# Substitutions in a minibinder against an FCB group phosphoesterase

Target, an FCB group phosphoesterase or one domain of it: MDTHQTTTVAIISDSHDLVRPEIENFLRSSDLVVHAGDVGSDQTLEGFLSLNDDITLVRGNVDLDTKVSRLPERAILEVEGRSIHIVHDITTFSPGADAPDIVVFGHSHRPLEEKKGNTLFVNPGSIGPRRFSLPISYASLDLAEDVFSLQFHTIAP

Starting 64-residue binder: SLLEKMLKAIEEEDEIMIFYMYSELEDNGFGEAALEIEKKYSKGMSESKDEMIKVAKKYIKLNQ

Co-folded model of the target and the binder:
């Protein structure tokens, strides 16, 4: 049996009511999608679900509509033997007994990758409307038993 | 205060908290402080820290 297949996880955040056409094919083709909060509205949530229903979302500060307000404040995935914790507000993160391999978070709209101990902290930035001079960005994570590849992507002006 | 929390994050060289505090400052009426601090950030914390501290302290004093 060939087991060299990778799992592709799309990592997005802070969409603020925008489903960008430029990333639709990437979301459709990803094995899993993680959205770190500030989806925007129930309509936008349905937009992401229509692109890929293997999606895990957490609630952000602006998620006040009926469905988005009921998203969990944190989520945990196991993918190819790695633990992925998702929170919108990094100040609420607590590792518990076992530190995760990856923490995905949002809020700042600023892409960031930082390793602390054995945990990789990832903010994909924002796929929402442009804010100041910040980039429009997201990330992809390819995982297999022996593969761990994180890449950041930007959408040009 | 938010500005004192930002100063602490800079002093500790805690980039995750610094980036978090940019948004907190922007959302709470200290957007000009966030912008000026962010403009000092460059090649990483060791090169930027002193200038960022100076700006943070300026805004703390202005808001006393």
């Amino acid at each position: 049996m060939d087991t060299h297949q990778t799992t592709t996880v799309a990592i997005i955040s802070d969409s603020h009511d925008l489903v960008r056409p430029e990333i639709e094919n990437f979301l459709r083709s990803s094995d899993l999608v993680v959205h770190a909060g500030d989806v925007g509205s129930d309509q936008t949530l349905e937009g992401f679900l229509s692109l890929n229903d293997d999606i895990t979302l957490v609630r952000g500060n602006v998620d006040l509509d009926t469905k988005v307000s009921r998203l969990p404040e944190r989520a945990i995935l196991e993918v190819e033997g790695r633990s992925i914790h998702i929170v919108h507000d990094i100040t609420t993160f607590s590792p518990g007994a076992d530190a995760p391999d990856i923490v995905v978070f949002g809020h700042s709209h600023r892409p960031l990758e930082e390793k602390k101990g054995n945990t990789l902290f990832v903010n994909p930035g924002s796929i929402g409307p442009r804010r100041f001079s910040l980039p429009i960005s997201y990330a992809s994570l390819d995982l297999a038993e022996d593969v761990f590849s994180l890449q950041f992507h930007t959408i040009a002006p | 205060s938010l500005l004192e929390k930002m100063l602490k994050a800079i002093e500790e060289e805690d980039e995750i908290m610094i980036f978090y505090m940019y948004s907190e400052l922007e959302d709470n009426g200290f957007g000009e402080a966030a912008l000026e601090i962010e403009k000092k950030y460059s090649k990483g914390m060791s090169e930027s820290k002193d200038e960022m501290i100076k700006v943070a302290k300026k805004y703390i004093k202005l808001n006393q």

The site comprised target helix residues I90 and T91, strand residues F105, L112, E114, K116 and F121, and loop residues including D89, H107 to P111, R131 and F132. The binder met it mainly through helix 2, flanked by D14 in a loop and E38 in helix 3.

All structures and binding outcomes here were computed, not measured. Each mutant was built on and compared with the reference, the best design up to that point. Substitutions always refer to the binder.

## 1. E38Y

E38Y was predicted to make the binder far less potent than the reference. E38 had formed a salt bridge with target R110, which neutral tyrosine cannot replace. The mutant could not be placed reliably, so lost charge and added bulk both remained possible causes.

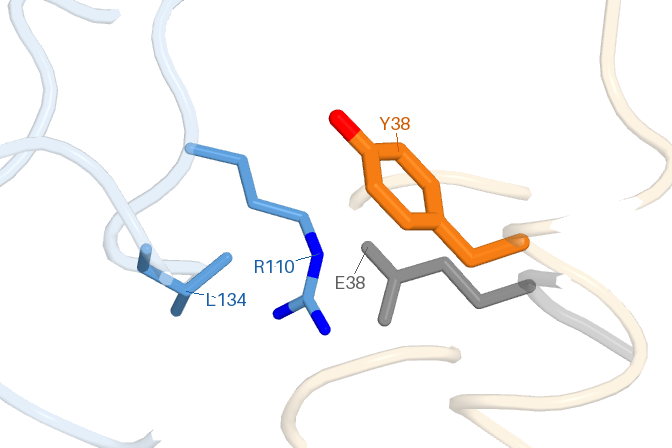
E38Y near target R110 and L134, with the old side chain gray, the new one orange and target residues blue. Here and below, any dashes link polar atoms that lie close in one sampled model; the description keeps to bonds found in a majority of the models.

## 2. D14N, E24D, D27E

Together, D14N, E24D and D27E seemed to strongly disfavor complex formation in the model. D14 and D27 had formed salt bridges with target K116 and R131, and E24 had hydrogen-bonded to target H107. The substitutions removed a charge and altered side-chain reach, but no dependable complex emerged to apportion blame.

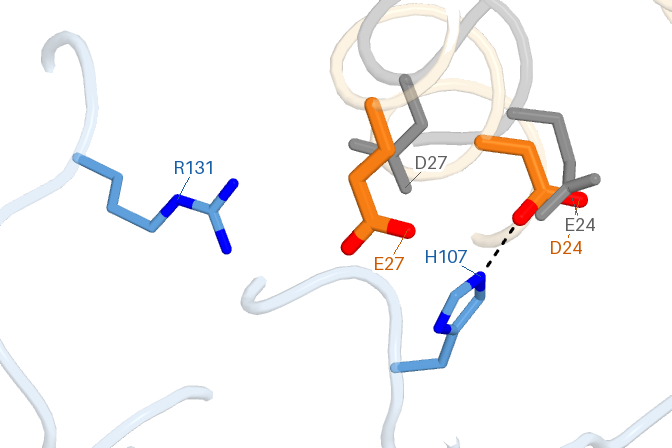
E24D and D27E with target H107 and R131.

## 3. S23H

S23H probably improved binding, by prediction, and became the reference. In helix 2, serine had hydrogen-bonded to the backbone of target H107 and S108. Histidine kept the H107 backbone bond, added one to its side chain and lay against both residues, plausibly filling the space better. Binder K43 also gained a bond to the target E113 backbone.

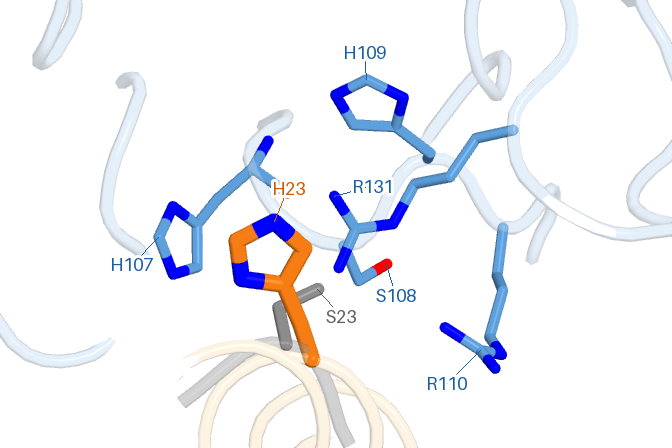
S23H beside target H107, S108 and H109.

## 4. F19N

F19N left the binder less potent in the prediction. The helix 2 phenylalanine had rested against target R110 and L112. Asparagine kept L112 and hydrogen-bonded to target S108, N123 and the R110 backbone, but these bonds apparently did not repay the lost ring. Binder Y20 also traded target D89 for I90, and the K43 bond disappeared.

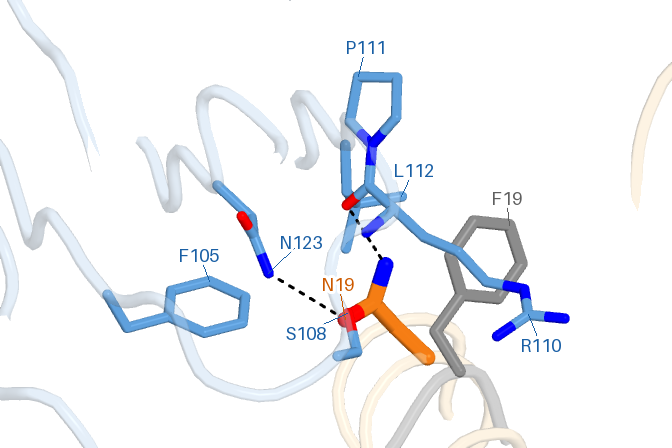
F19N among target S108, R110, L112 and N123.

## 5. E47S

E47S seemed to leave modelled complex formation unaffected, and the reference stood. Neither side chain at this helix 4 position made lasting contact with the target.

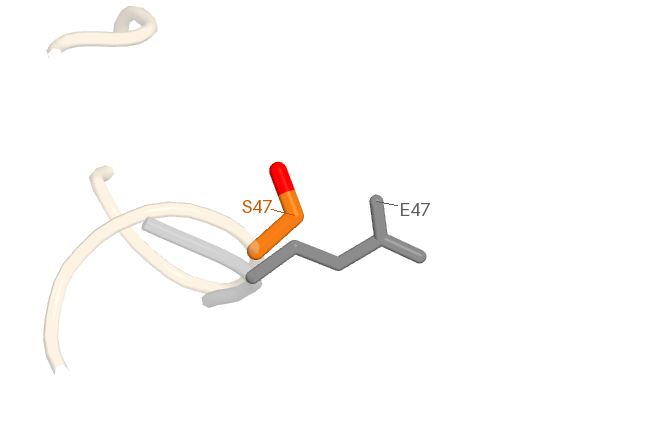
E47S, with no target residue close enough to draw.

## 6. E26Q

E26Q probably impaired binding, according to the model. The helix 2 glutamate had formed salt bridges with target R110 and R131, whereas glutamine kept only the contact with F132. Binder H23 gained a hydrogen bond to R131, and K43 lost its bond. In this background, the charge appeared useful.

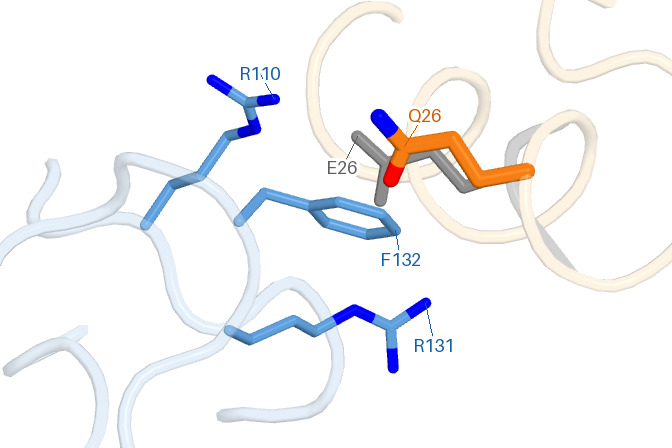
E26Q with target R110, R131 and F132.

## 7. F19N, Y22L, E26Q

F19N, Y22L and E26Q together were predicted to make the binder more potent, and all were carried forward. N19 now touched only target R110, L22 lay against R110 as tyrosine had, and Q26 hydrogen-bonded to R110 while retaining F132. The K43 bond was lost.

F19N and E26Q had each been unfavorable alone. Because all three positions bordered R110, they may have accommodated it jointly. Y22L was never tested alone and could not be given the credit.

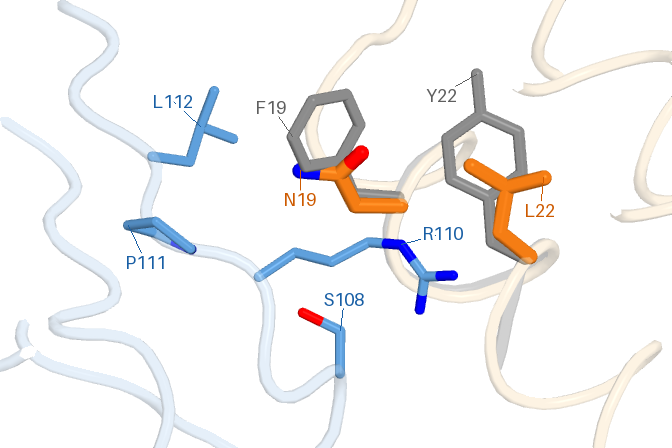
F19N and Y22L near target R110 and L112.

## 8. E15R

E15R seemed to favor modelled complex formation and became the reference. Early in helix 2, glutamate had only grazed target L112 and the like-charged E114. Arginine settled against both. No salt bridge appeared, so relief of repulsion and closer packing were the likely explanations.

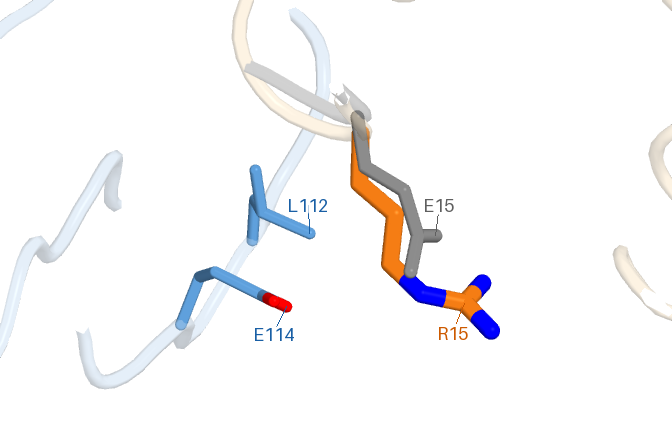
E15R beside target L112 and E114.

## 9. I16T, Q26I, E38P

I16T, Q26I and E38P probably impaired binding severely, the computation giving no trustworthy complex. I16 had nestled among target I90, F105, L112, F121, E114 and K116, a largely nonpolar patch ill suited to threonine. Q26I and E38P removed polar partners of target R110, and proline could also disrupt helix 3. Any of these might have been responsible.

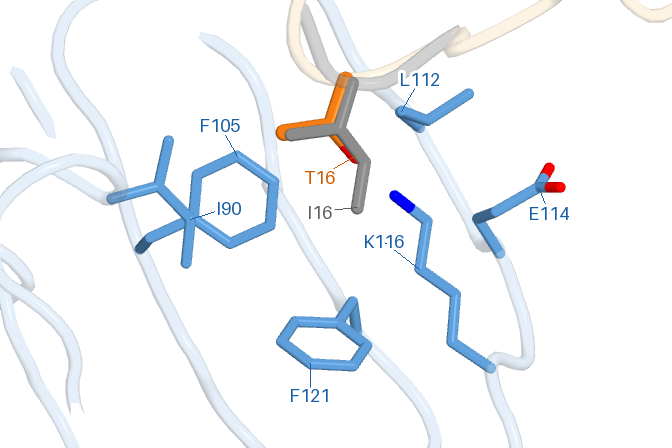
I16T, laid onto the earlier design's pose, among target I90, F105, L112 and F121.

## 10. H23M, S42E, V55L

H23M, S42E and V55L left predicted potency about equal and were not kept. Methionine lost histidine's bond to the target H107 backbone but touched H109 and F132 as well as H107 and S108. Positions 42 in helix 3 and 55 in helix 4 had no persistent target contact before or after.

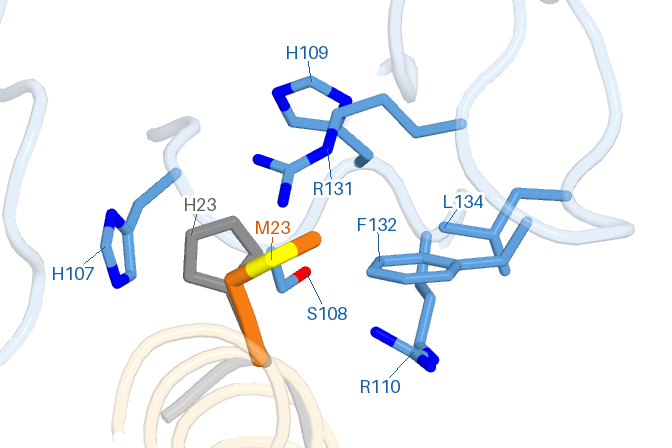
H23M with target H107, S108, H109 and F132.

## 11. H23M

H23M alone seemed to leave complex formation unaffected in the model, and histidine stayed. The same exchange of contacts recurred, suggesting that broader packing against the target loops could offset the hydrogen bond.

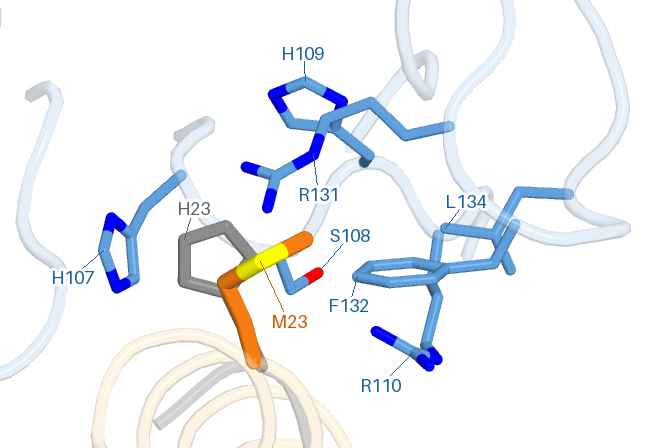
H23M near target H107 to R110 and F132.

## 12. Y20H, E24A, E38Q

Y20H, E24A and E38Q were predicted to impair binding greatly. Y20 in helix 2 had hydrogen-bonded to target D89 and lain against D89, T91 and H107, whereas histidine reached only T91. A24 lost the bond to H107, and Q38 reduced the R110 salt bridge to a hydrogen bond. The individual costs could not be separated.

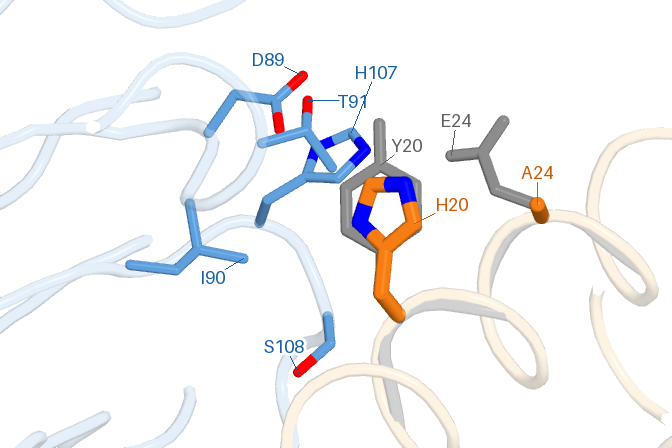
Y20H and E24A with target D89, T91 and H107.

## 13. E47S

E47S, on the newer reference, left the binder about equally potent by prediction and was not kept. Position 47 again had no stable contact with the target.

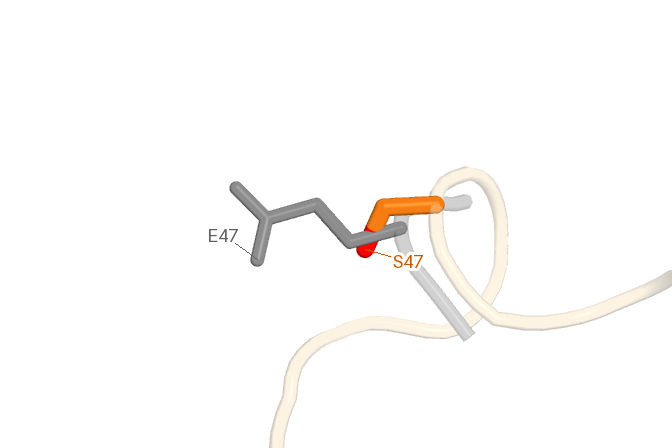
E47S, with no target residue within drawing distance.

## 14. N19Y

N19Y seemed to disfavor modelled complex formation. Tyrosine kept asparagine's contact with target R110 and added L112, while binder R15 lost L112. The two side chains may have competed for that surface. Phenylalanine had outperformed asparagine in mutant 4, so the preference could depend on the neighbors or on tyrosine's hydroxyl.

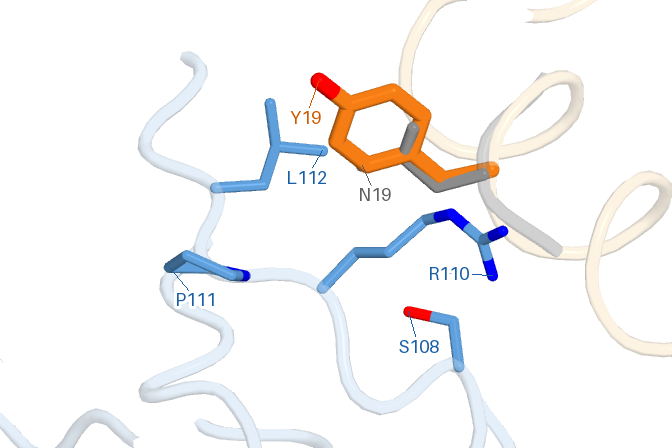
N19Y beside target R110 and L112.

## 15. V55L

V55L probably made no difference to predicted binding, and the reference stood. Neither valine nor the larger leucine engaged the target consistently from helix 4.

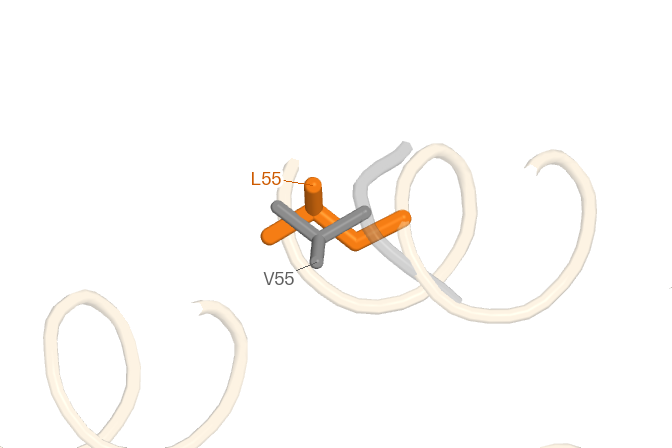
V55L, with no target residue near enough to show.

## 16. Y20A, L22F, H23F

Y20A, L22F and H23F were predicted to make the binder far less potent. A20 lost the bond to target D89 and only brushed I90, T91 and S108. F22 still met R110, while F23 retained H107 and S108 and reached R131 but lost its hydrogen bond. Binder R15 and I16 lost target L112 and F105, respectively, and N19 shifted. Removing Y20 was a plausible cause, though not an isolated one.

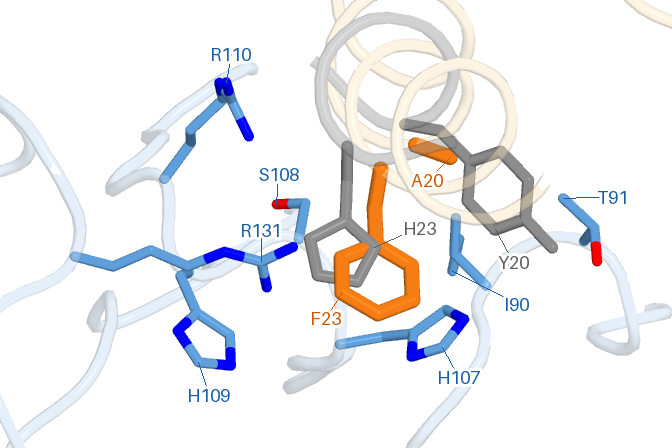
H23F and Y20A with target T91, H107, S108 and R131.

## 17. D14P

D14P seemed to strongly disfavor complex formation in the model. Proline lost the salt bridge to target K116 and made no lasting contact. Binder I16 also lost K116, despite gaining a backbone hydrogen bond to target E114. Both lost charge and a constrained loop could have contributed.

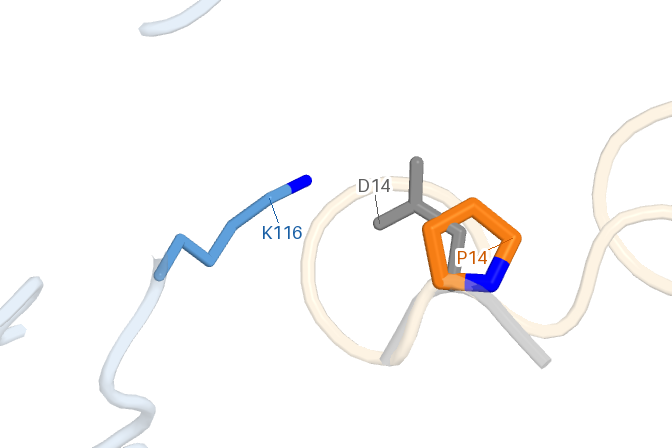
D14P near target K116.

## 18. R15M

R15M probably impaired binding, as modelled. Methionine kept target E114 but lost L112. Binder N19 shifted toward target S108 and L112, and Y20 lost D89. With both glutamate and methionine faring worse, arginine's reach and positive charge appeared to suit this position.

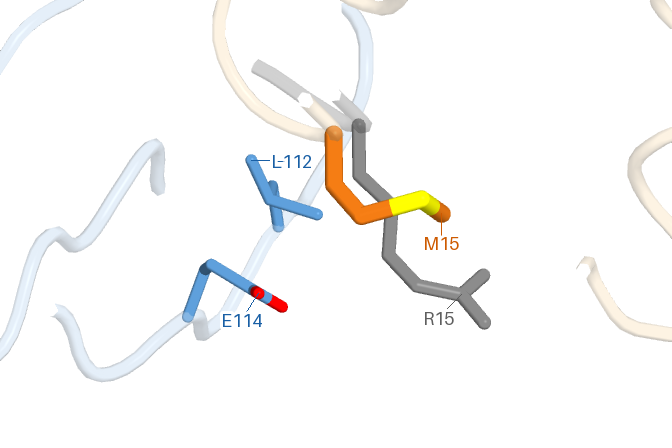
R15M beside target L112 and E114.

## The resulting design

The best design was mutant 8, carrying E15R, F19N, Y22L, S23H and E26Q. It was predicted to bind far better than the start, with a confidently modelled interface.

Final sequence: SLLEKMLKAIEEEDRIMINYMLHELQDNGFGEAALEIEKKYSKGMSESKDEMIKVAKKYIKLNQ

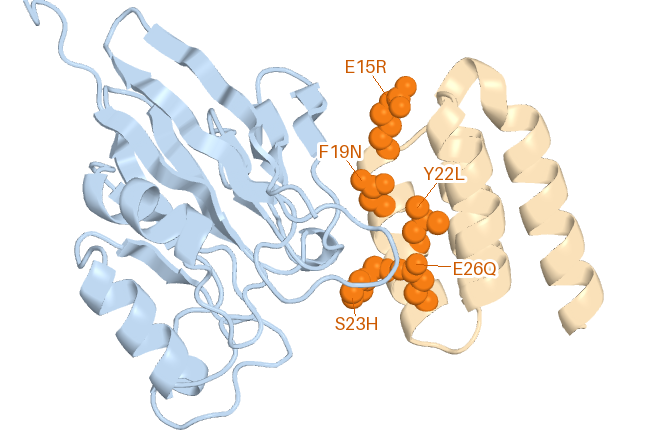
The final complex, with the target pale blue, the binder pale orange and side chains that differ from the start as orange spheres.

## What the target wants

The predictions favored acidic binder residues at 14 and 38, opposite target K116 and R110, and arginine at 15, against L112 and E114. Position 23 did well with histidine or methionine against target H107 and S108. Around target R110, the binder's N19, L22 and Q26 were favored as a set.

The best design also retained nonpolar I16 in the patch around target F105 and F121, M17 on T91, Y20 bonding to D89, E24 bonding to H107 and D27 pairing with R131. Their support was weaker, since M17 was never varied and the others changed only in groups.

The predictions argued against proline at 14, tyrosine at 38, glutamate or methionine at 15, and tyrosine at 19 alongside R15. Shrinking I16 or Y20 looked risky, and the substitutions tried away from the interface, at 42, 47 and 55, offered no predicted gain.